Mutations in a minibinder against a lactose-specific EIIA component

The target was the lactose-specific EIIA component of the Vagococcus PTS system: MDQQMQAFQIIAKAGDAFSKQMEAISLAGDNQFEKAEELLESAKEDLNAAHQVQTDILTAEAQGTPMETTPIIVHAQDHLTKAMMGDFFVREQIKLYKRIEKLENK

The starting design was a 70-residue minibinder: MSELARKAAEGVREAARLIKESDDPDEKKRIFMKAYDRLMPQLGEARAAGNLKDIARINRGFQVLYFALN

Structure prediction before any mutation:
Amino acid sequence: MDQQMQAFQIIAKAGDAFSKQMEAISLAGDNQFEKAEELLESAKEDLNAAHQVQTDILTAEAQGTPMETTPIIVHAQDHLTKAMMGDFFVREQIKLYKRIEKLENK
Amino acid sequence: MSELARKAAEGVREAARLIKESDDPDEKKRIFMKAYDRLMPQLGEARAAGNLKDIARINRGFQVLYFALN
């Protein structure tokens, strides 16, 4: 096991998810809701993959492989948390854009 | 585990339980946001102290809230 490589995998996948979330906001602001939702689903797949890597580390610790709480592991968890919170807030913002579109089309 | 992390974990567990027991999506979101508002200052305190283990534990708390909601 290489926890440093696992941390980089988490960072990469969380970063990919966050980038997709930012693009989804832009698309939703332009009323392209189907495309925005497709990006959010793809971002969620990245989040689930990143979370699985973290789960593998925790499972190994429970089975006797010590987890080293290093700055890079904590940094990776920060990125994952940011992207998970991003998923919640972006979806709420898109709901707001949908309501605005309905008002504009009245 | 520090008192900060223990307090944060207790709050997360209670919020996650309440979220999972609710059948009302709006209530789930209110519980989530209330827990988020409590956890953010705790994360800030851990960061100010430079406590890597507390930061990690509190980050995992946010993730628990996320999966309870989703």
């Amino acid at each position: 096991m290489d926890q440093q490589m696992q941390a980089f995998q988490i960072i990469a996948k969380a970063g990919d998810a966050f980038s997709k979330q930012m693009e989804a906001i832009s698309l939703a602001g332009d009323n392209q809701f189907e495309k925005a939702e497709e990006l959010l689903e793809s971002a969620k797949e990245d989040l689930n993959a990143a979370h699985q890597v973290q789960t593998d580390i925790l499972t190994a610790e429970a089975q006797g492989t010590p987890m080293e709480t290093t700055p890079i592991i904590v940094h990776a968890q920060d990125h994952l948390t940011k992207a998970m919170m991003g998923d919640f807030f972006v979806r709420e913002q898109i709901k707001l854009y949908k309501r605005i579109e309905k008002l504009e089309n009245k | 585990m520090s008192e900060l992390a223990r307090k944060a974990a207790e709050g997360v567990r209670e919020a996650a339980r309440l979220i999972k027991e609710s059948d009302d999506p709006d209530e789930k979101k209110r519980i989530f946001m209330k827990a988020y508002d409590r956890l953010m200052p705790q994360l800030g305190e851990a960061r100010a102290a430079g406590n890597l283990k507390d930061i990690a534990r509190i980050n995992r708390g946010f993730q628990v809230l996320y999966f309870a909601l989703n």

The site was largely helical. Target T69, P71 and V74 formed a small patch at one end, polar Q77, D78 and T81 occupied the middle, and M84, M85, F88 and F89 made a hydrophobic surface beyond them. The binder covered this stretch with its second and third helices. All structures and binding effects here are computational estimates, presumably reasonable but never measured.

The first design carried L52E, and its predicted affinity was essentially unaltered from the start. Binder L52, in the third helix, had rested against target P71 and V74, whereas glutamate kept only V74. Binder K53 also left target T69, and binder Y66 lost its hydrogen bond to target D87. These losses apparently cost little, but the mutation was not kept.

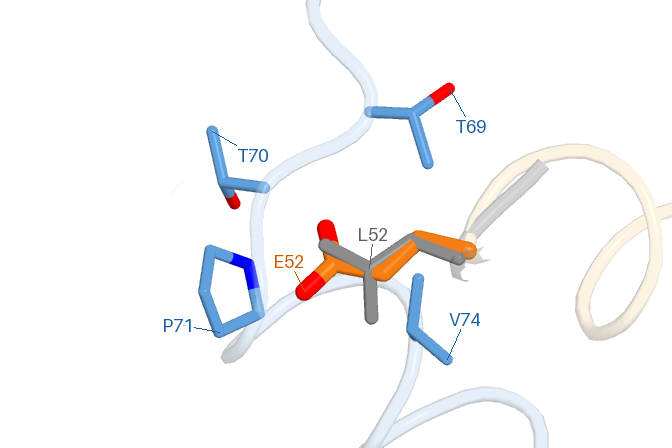
L52E beside target T69, T70, P71 and V74, with the old side chain gray, the new one orange and target residues blue. Only one of the repeated predictions is pictured each time, with dashes for its possible hydrogen bonds; a bond that most other predictions lack is treated as absent in the text.

The A56N/F62W variant was predicted to bind less avidly than the starting design. In the binder's third helix, A56 had grazed target T69, V74 and Q77, while F62 lay against T81 and M85. Larger side chains may have crowded the interface, but no reliable bound arrangement emerged, and neither mutation could be blamed alone.

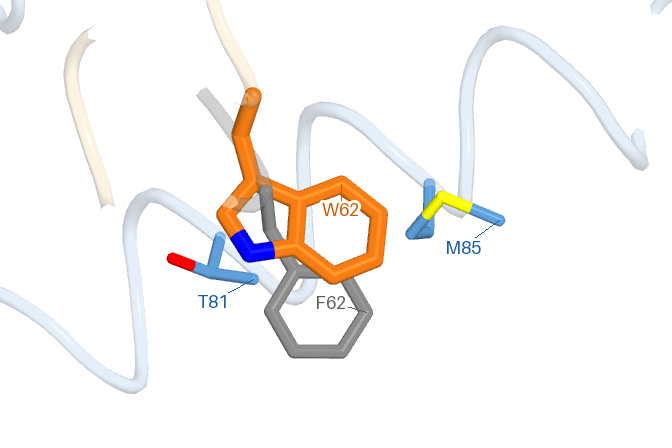
F62W with target T81 and M85.

The modeled complex suggested that L52R left binding about where it started. Arginine retained target P71 and V74 and reached T69, hydrogen bonding to its backbone, while the bond from binder Y66 to target D87 disappeared. Its long stem plausibly stood in for leucine, without a net gain. Leucine stayed.

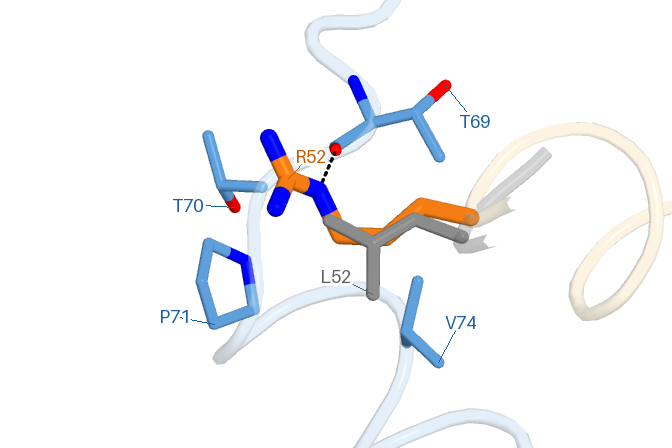
L52R with target T69, T70, P71 and V74.

Predicted affinity for R47V/L52I was severely compromised relative to the start. Binder R47, in the second helix, had formed a salt bridge with target D78, which valine cannot make, and isoleucine changed the branching beside target P71 and V74. The binder could not be placed with confidence. Loss of the charge pair was a plausible cause, though neither mutation was tried alone.

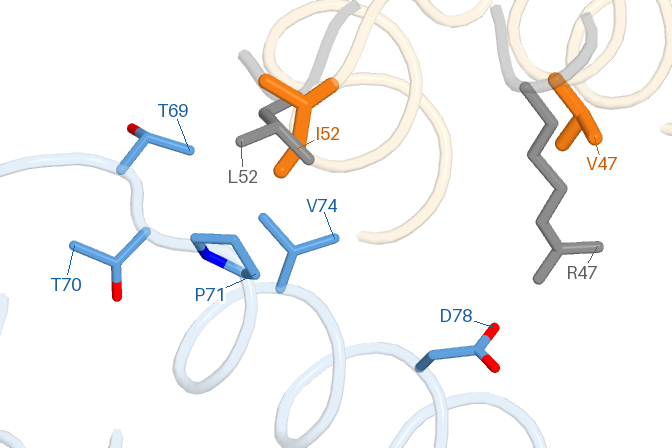
R47V/L52I with target T69, P71, V74 and D78.

The N59H variant was expected to bind more avidly than the starting design. In the third helix, asparagine had touched target Q77 and hydrogen bonded to D78 and T81. Histidine kept the T81 bond and lay against both Q77 and D78, suggesting that a polar ring filled this spot better. Elsewhere, binder Q63 gained target H51, while binder Y36 and K53 lost target F89 and T69, respectively, and binder Y66 lost its bond to target D87. This became the best design so far.

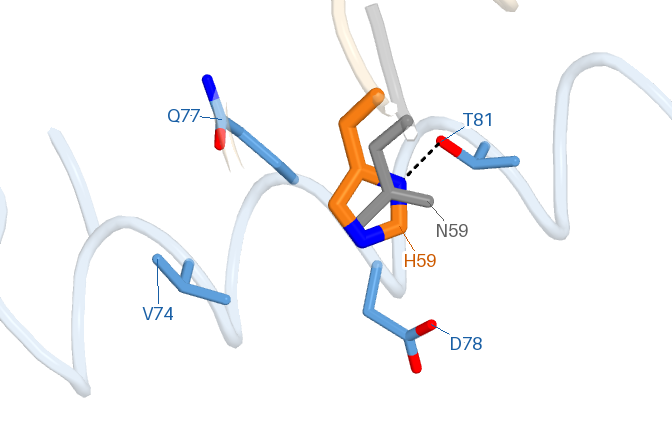
N59H with target V74, Q77, D78 and T81.

Adding R60I/L69I tightened modeled binding greatly. Both positions were in the third helix. I60, like the arginine before it, only skimmed target Q54, L58 and Q77, and I69 touched target F88 less than leucine had. Binder Y36 regained target F89 and binder H59 settled against target T81, while binder Q63 left target H51. A subtle reseating may have helped, but the contacts did not explain so large a gain or show which mutation supplied it. N59H/R60I/L69I was carried forward as the best design so far.

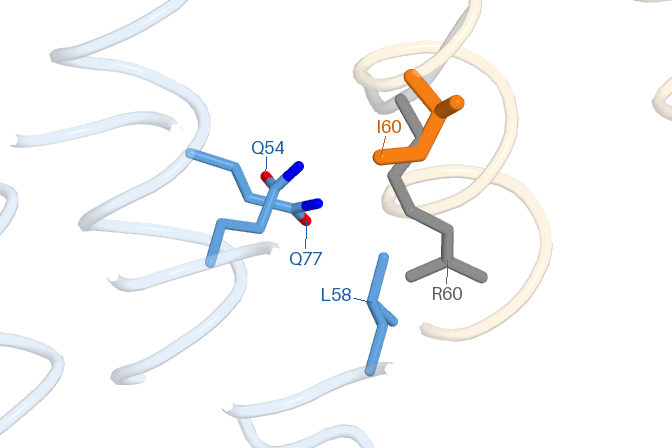
R60I with target Q54, L58 and Q77.

With R13Q added, computed affinity was about the same. Neither side chain at this position in the binder's first helix made lasting contact with the target, which fit the neutral result. The mutation was dropped.

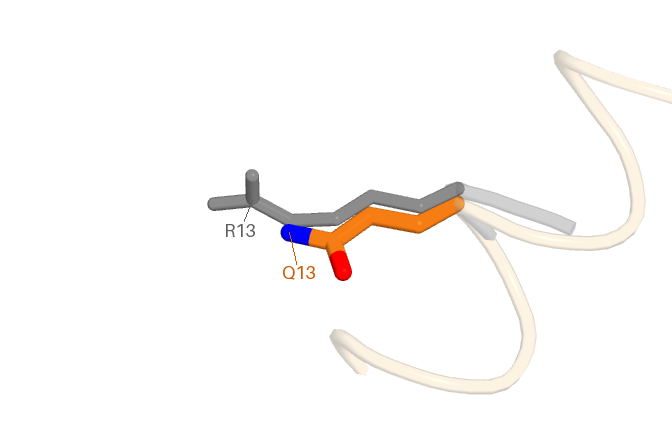
R13Q, with no target residue near enough to be drawn.

The H59Y/Y66F variant was predicted to bind far less avidly than the best design so far. Tyrosine at 59 reached target V74 and hydrogen bonded to D78 instead of T81. Farther along the third helix, phenylalanine at 66 kept target L47, M84 and D87 and added K44. The switched bond or the missing hydroxyl near target D87 may have hurt, but the effects could not be separated.

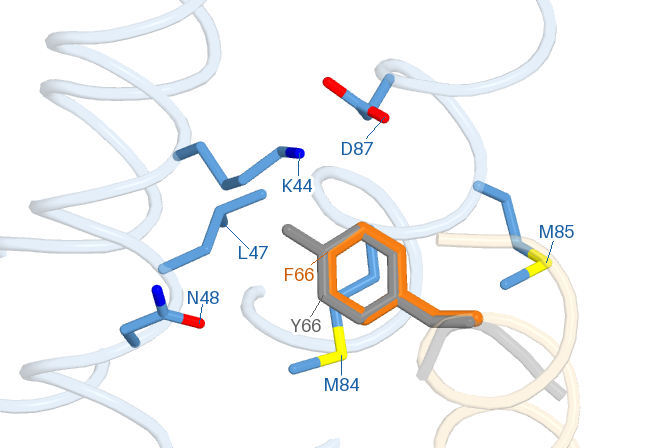
Y66F with target K44, L47, M84 and D87.

The model suggested that M40E/L52M loosened binding sharply against the best design so far. Binder position 40, in the second helix, had no persistent target contact before or after. L52 by now lay against target T69, T70, P71 and V74, of which methionine kept only P71 and V74. Binder Q63 also lost its hydrogen bond to target Q54. This pair alone could not show which mutation was responsible.

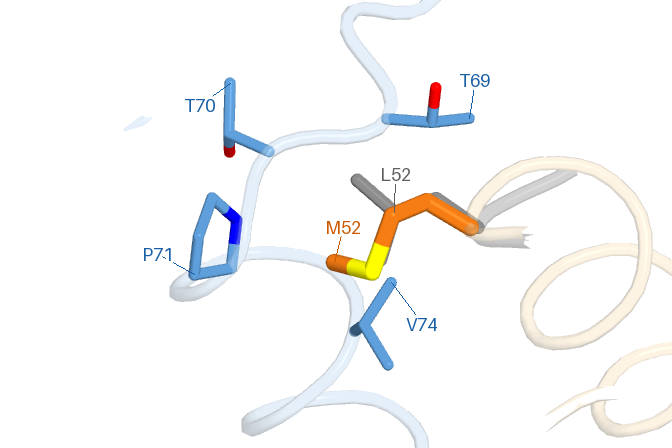
L52M with target T69, T70, P71 and V74.

Predicted affinity for Y36A was compromised relative to the best design so far. The second-helix tyrosine had covered target M85 and F89, whereas alanine scarcely reached M85. A new hydrogen bond from binder Q63 to target H51 apparently did not make up for the uncovered hydrophobic surface.

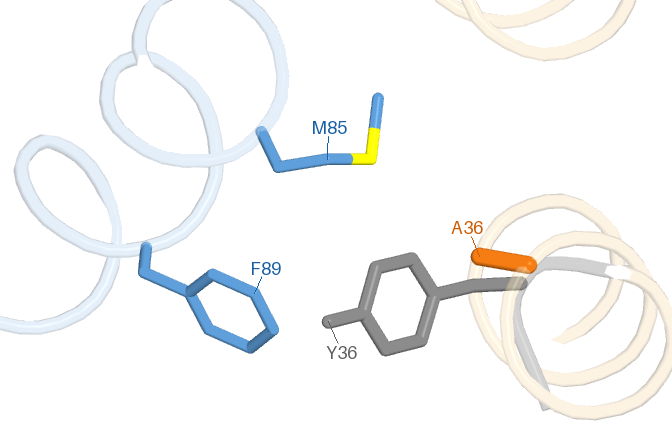
Y36A with target M85 and F89.

The variant with L52M alone was expected to bind much less avidly than the best design so far. Methionine held target T69, P71 and V74 but lost T70. Binder I60 and Q63 gained target L58 and L80, respectively, while the bond to target Q54 again vanished. L52M thus needed no help from M40E to do harm. Since glutamate and arginine had been tolerated in the starting design, the penalty may have been particular to methionine or to the newer interface.

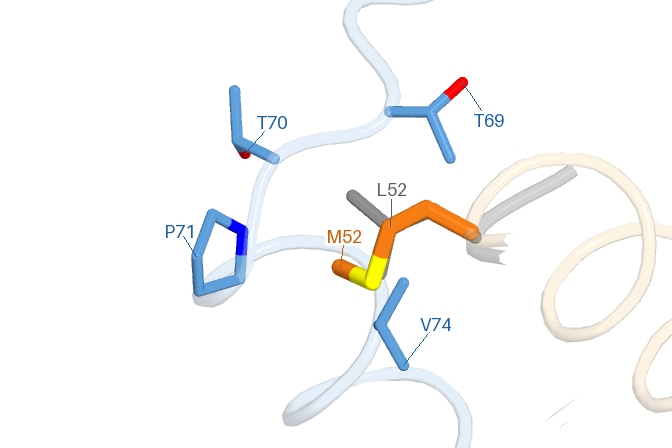
L52M beside target T69, T70, P71 and V74.

Modeling indicated that L52M/A56I greatly weakened binding versus the best design so far. Here methionine kept all of leucine's partners, and isoleucine pressed against target M67, T69, V74 and Q77, where alanine had made only glancing contact. Binder I55 lost target V74, and the hydrogen bond from binder Q63 moved from target Q54 to Q77. The added bulk may have displaced the helix.

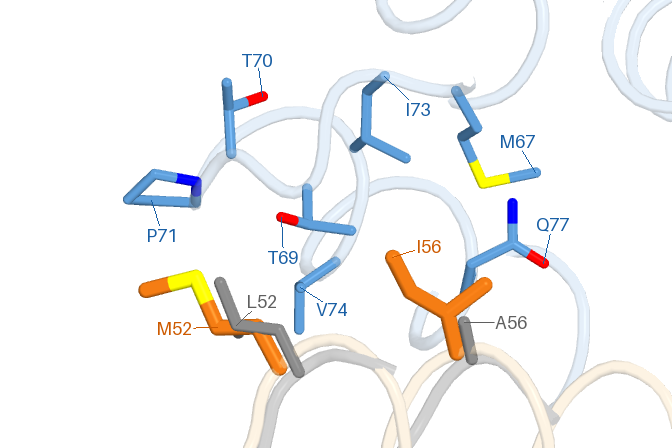
L52M/A56I with target M67, T69, P71, V74 and Q77.

Computed affinity for A56I alone also fell far below that of the best design so far. Isoleucine engaged target M67, T69, I73 and V74, and binder H59 and Q63 gained hydrogen bonds to target D78 and Q77. However, binder L52 lost target P71 and binder Y36 lost target F89. Losses so far apart suggested that the small alanine had let the whole binder sit properly.

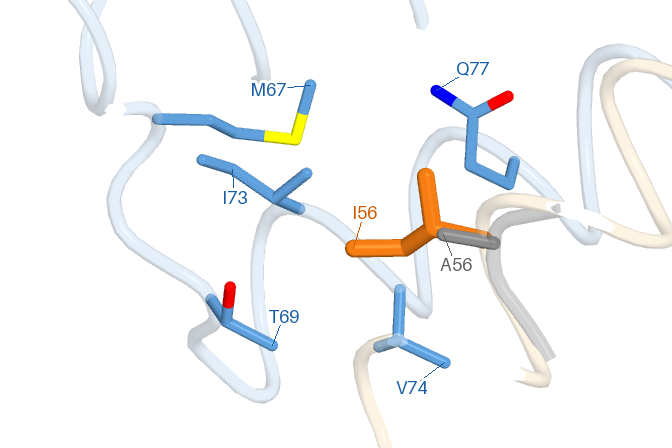
A56I with target M67, T69, I73, V74 and Q77.

The F32Y/A56I variant was predicted to bind far less avidly than the best design so far. Binder F32, in the second helix, had spanned target M85 and F88, but tyrosine kept only F88, while I56 met target M67, T69 and V74. Binder M33 and Y36 lost target F89, and binder F62 lost target M85. Hydrophobic coverage shrank, though the share due to F32Y was unclear because A56I was damaging by itself.

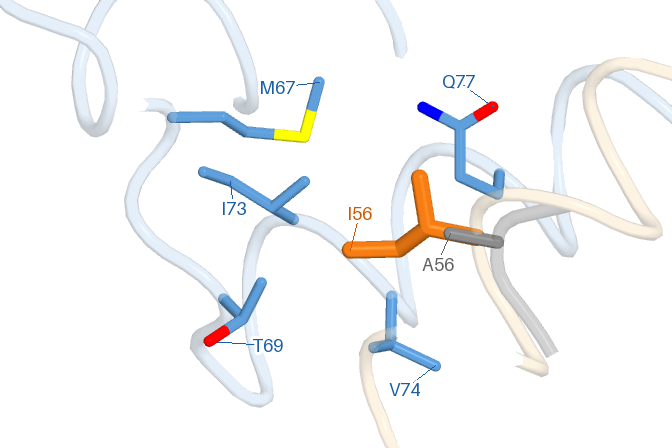
A56I beside target M67, T69, I73, V74 and Q77.

The modeled complex suggested that K53R/F62G loosened binding greatly versus the best design so far. At third-helix position 53, lysine had brushed target T69, and arginine only brushed E61, M67 and T69. Glycine at 62 gave up the ring's contacts with target T81 and M85 and may also have destabilized the helix. It was the likelier cause, although it was not isolated.

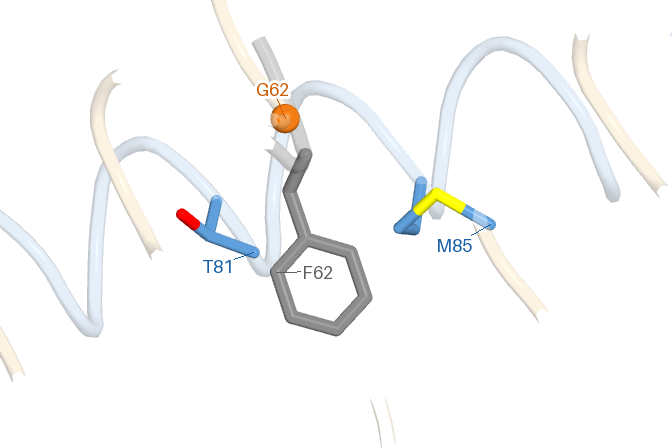
F62G with target T81 and M85.

Predicted affinity for Y66T was heavily compromised relative to the best design so far. Binder Y66 had stretched across target L47, M84 and D87. Threonine is short and less suited to a helix, and probably could not cover that surface, but there was no trustworthy bound structure to confirm this.

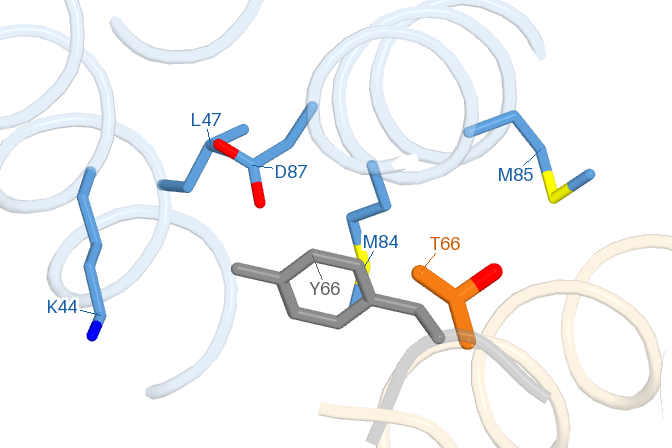
Y66T with target K44, L47, M84, M85 and D87.

The best design overall was N59H/R60I/L69I, with a confidently modeled interface and far better predicted binding than the start: MSELARKAAEGVREAARLIKESDDPDEKKRIFMKAYDRLMPQLGEARAAGNLKDIARIHIGFQVLYFAIN

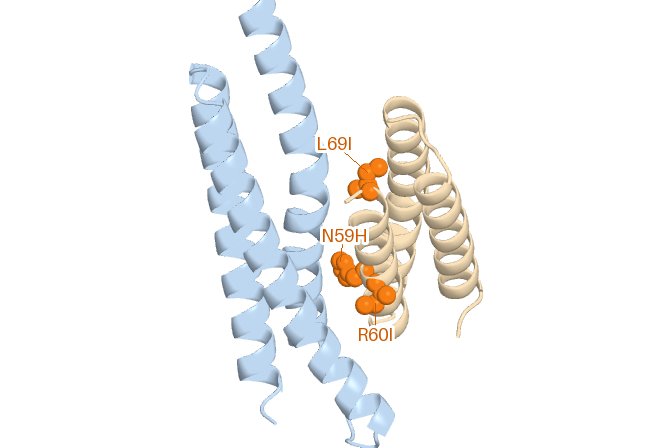
The final complex, with the target pale blue, the binder pale orange and the side chains changed by N59H/R60I/L69I as orange spheres.

The predictions favored a binder that covered target M84, M85, F88 and F89 with large aromatic or nonpolar side chains, here binder F32, M33, Y36, F62, Y66 and F67. Single mutations supported this directly for Y36 and Y66. At the polar center they favored binder H59 bonded to target T81, and they favored I60 and I69 as a pair. Salt bridges from binder R47 to target D78 and from binder K29 to target E92 remained, as did the hydrogen bond from binder Q63 to target Q54, though none was tested alone. Near target P71 and V74, the preferred binder kept leucine at 52 and a small alanine at 56. The predictions argued against methionine at 52, bulk at 56 and trimming the aromatic rings, and extra contacts in one place were no guarantee of better predicted binding overall.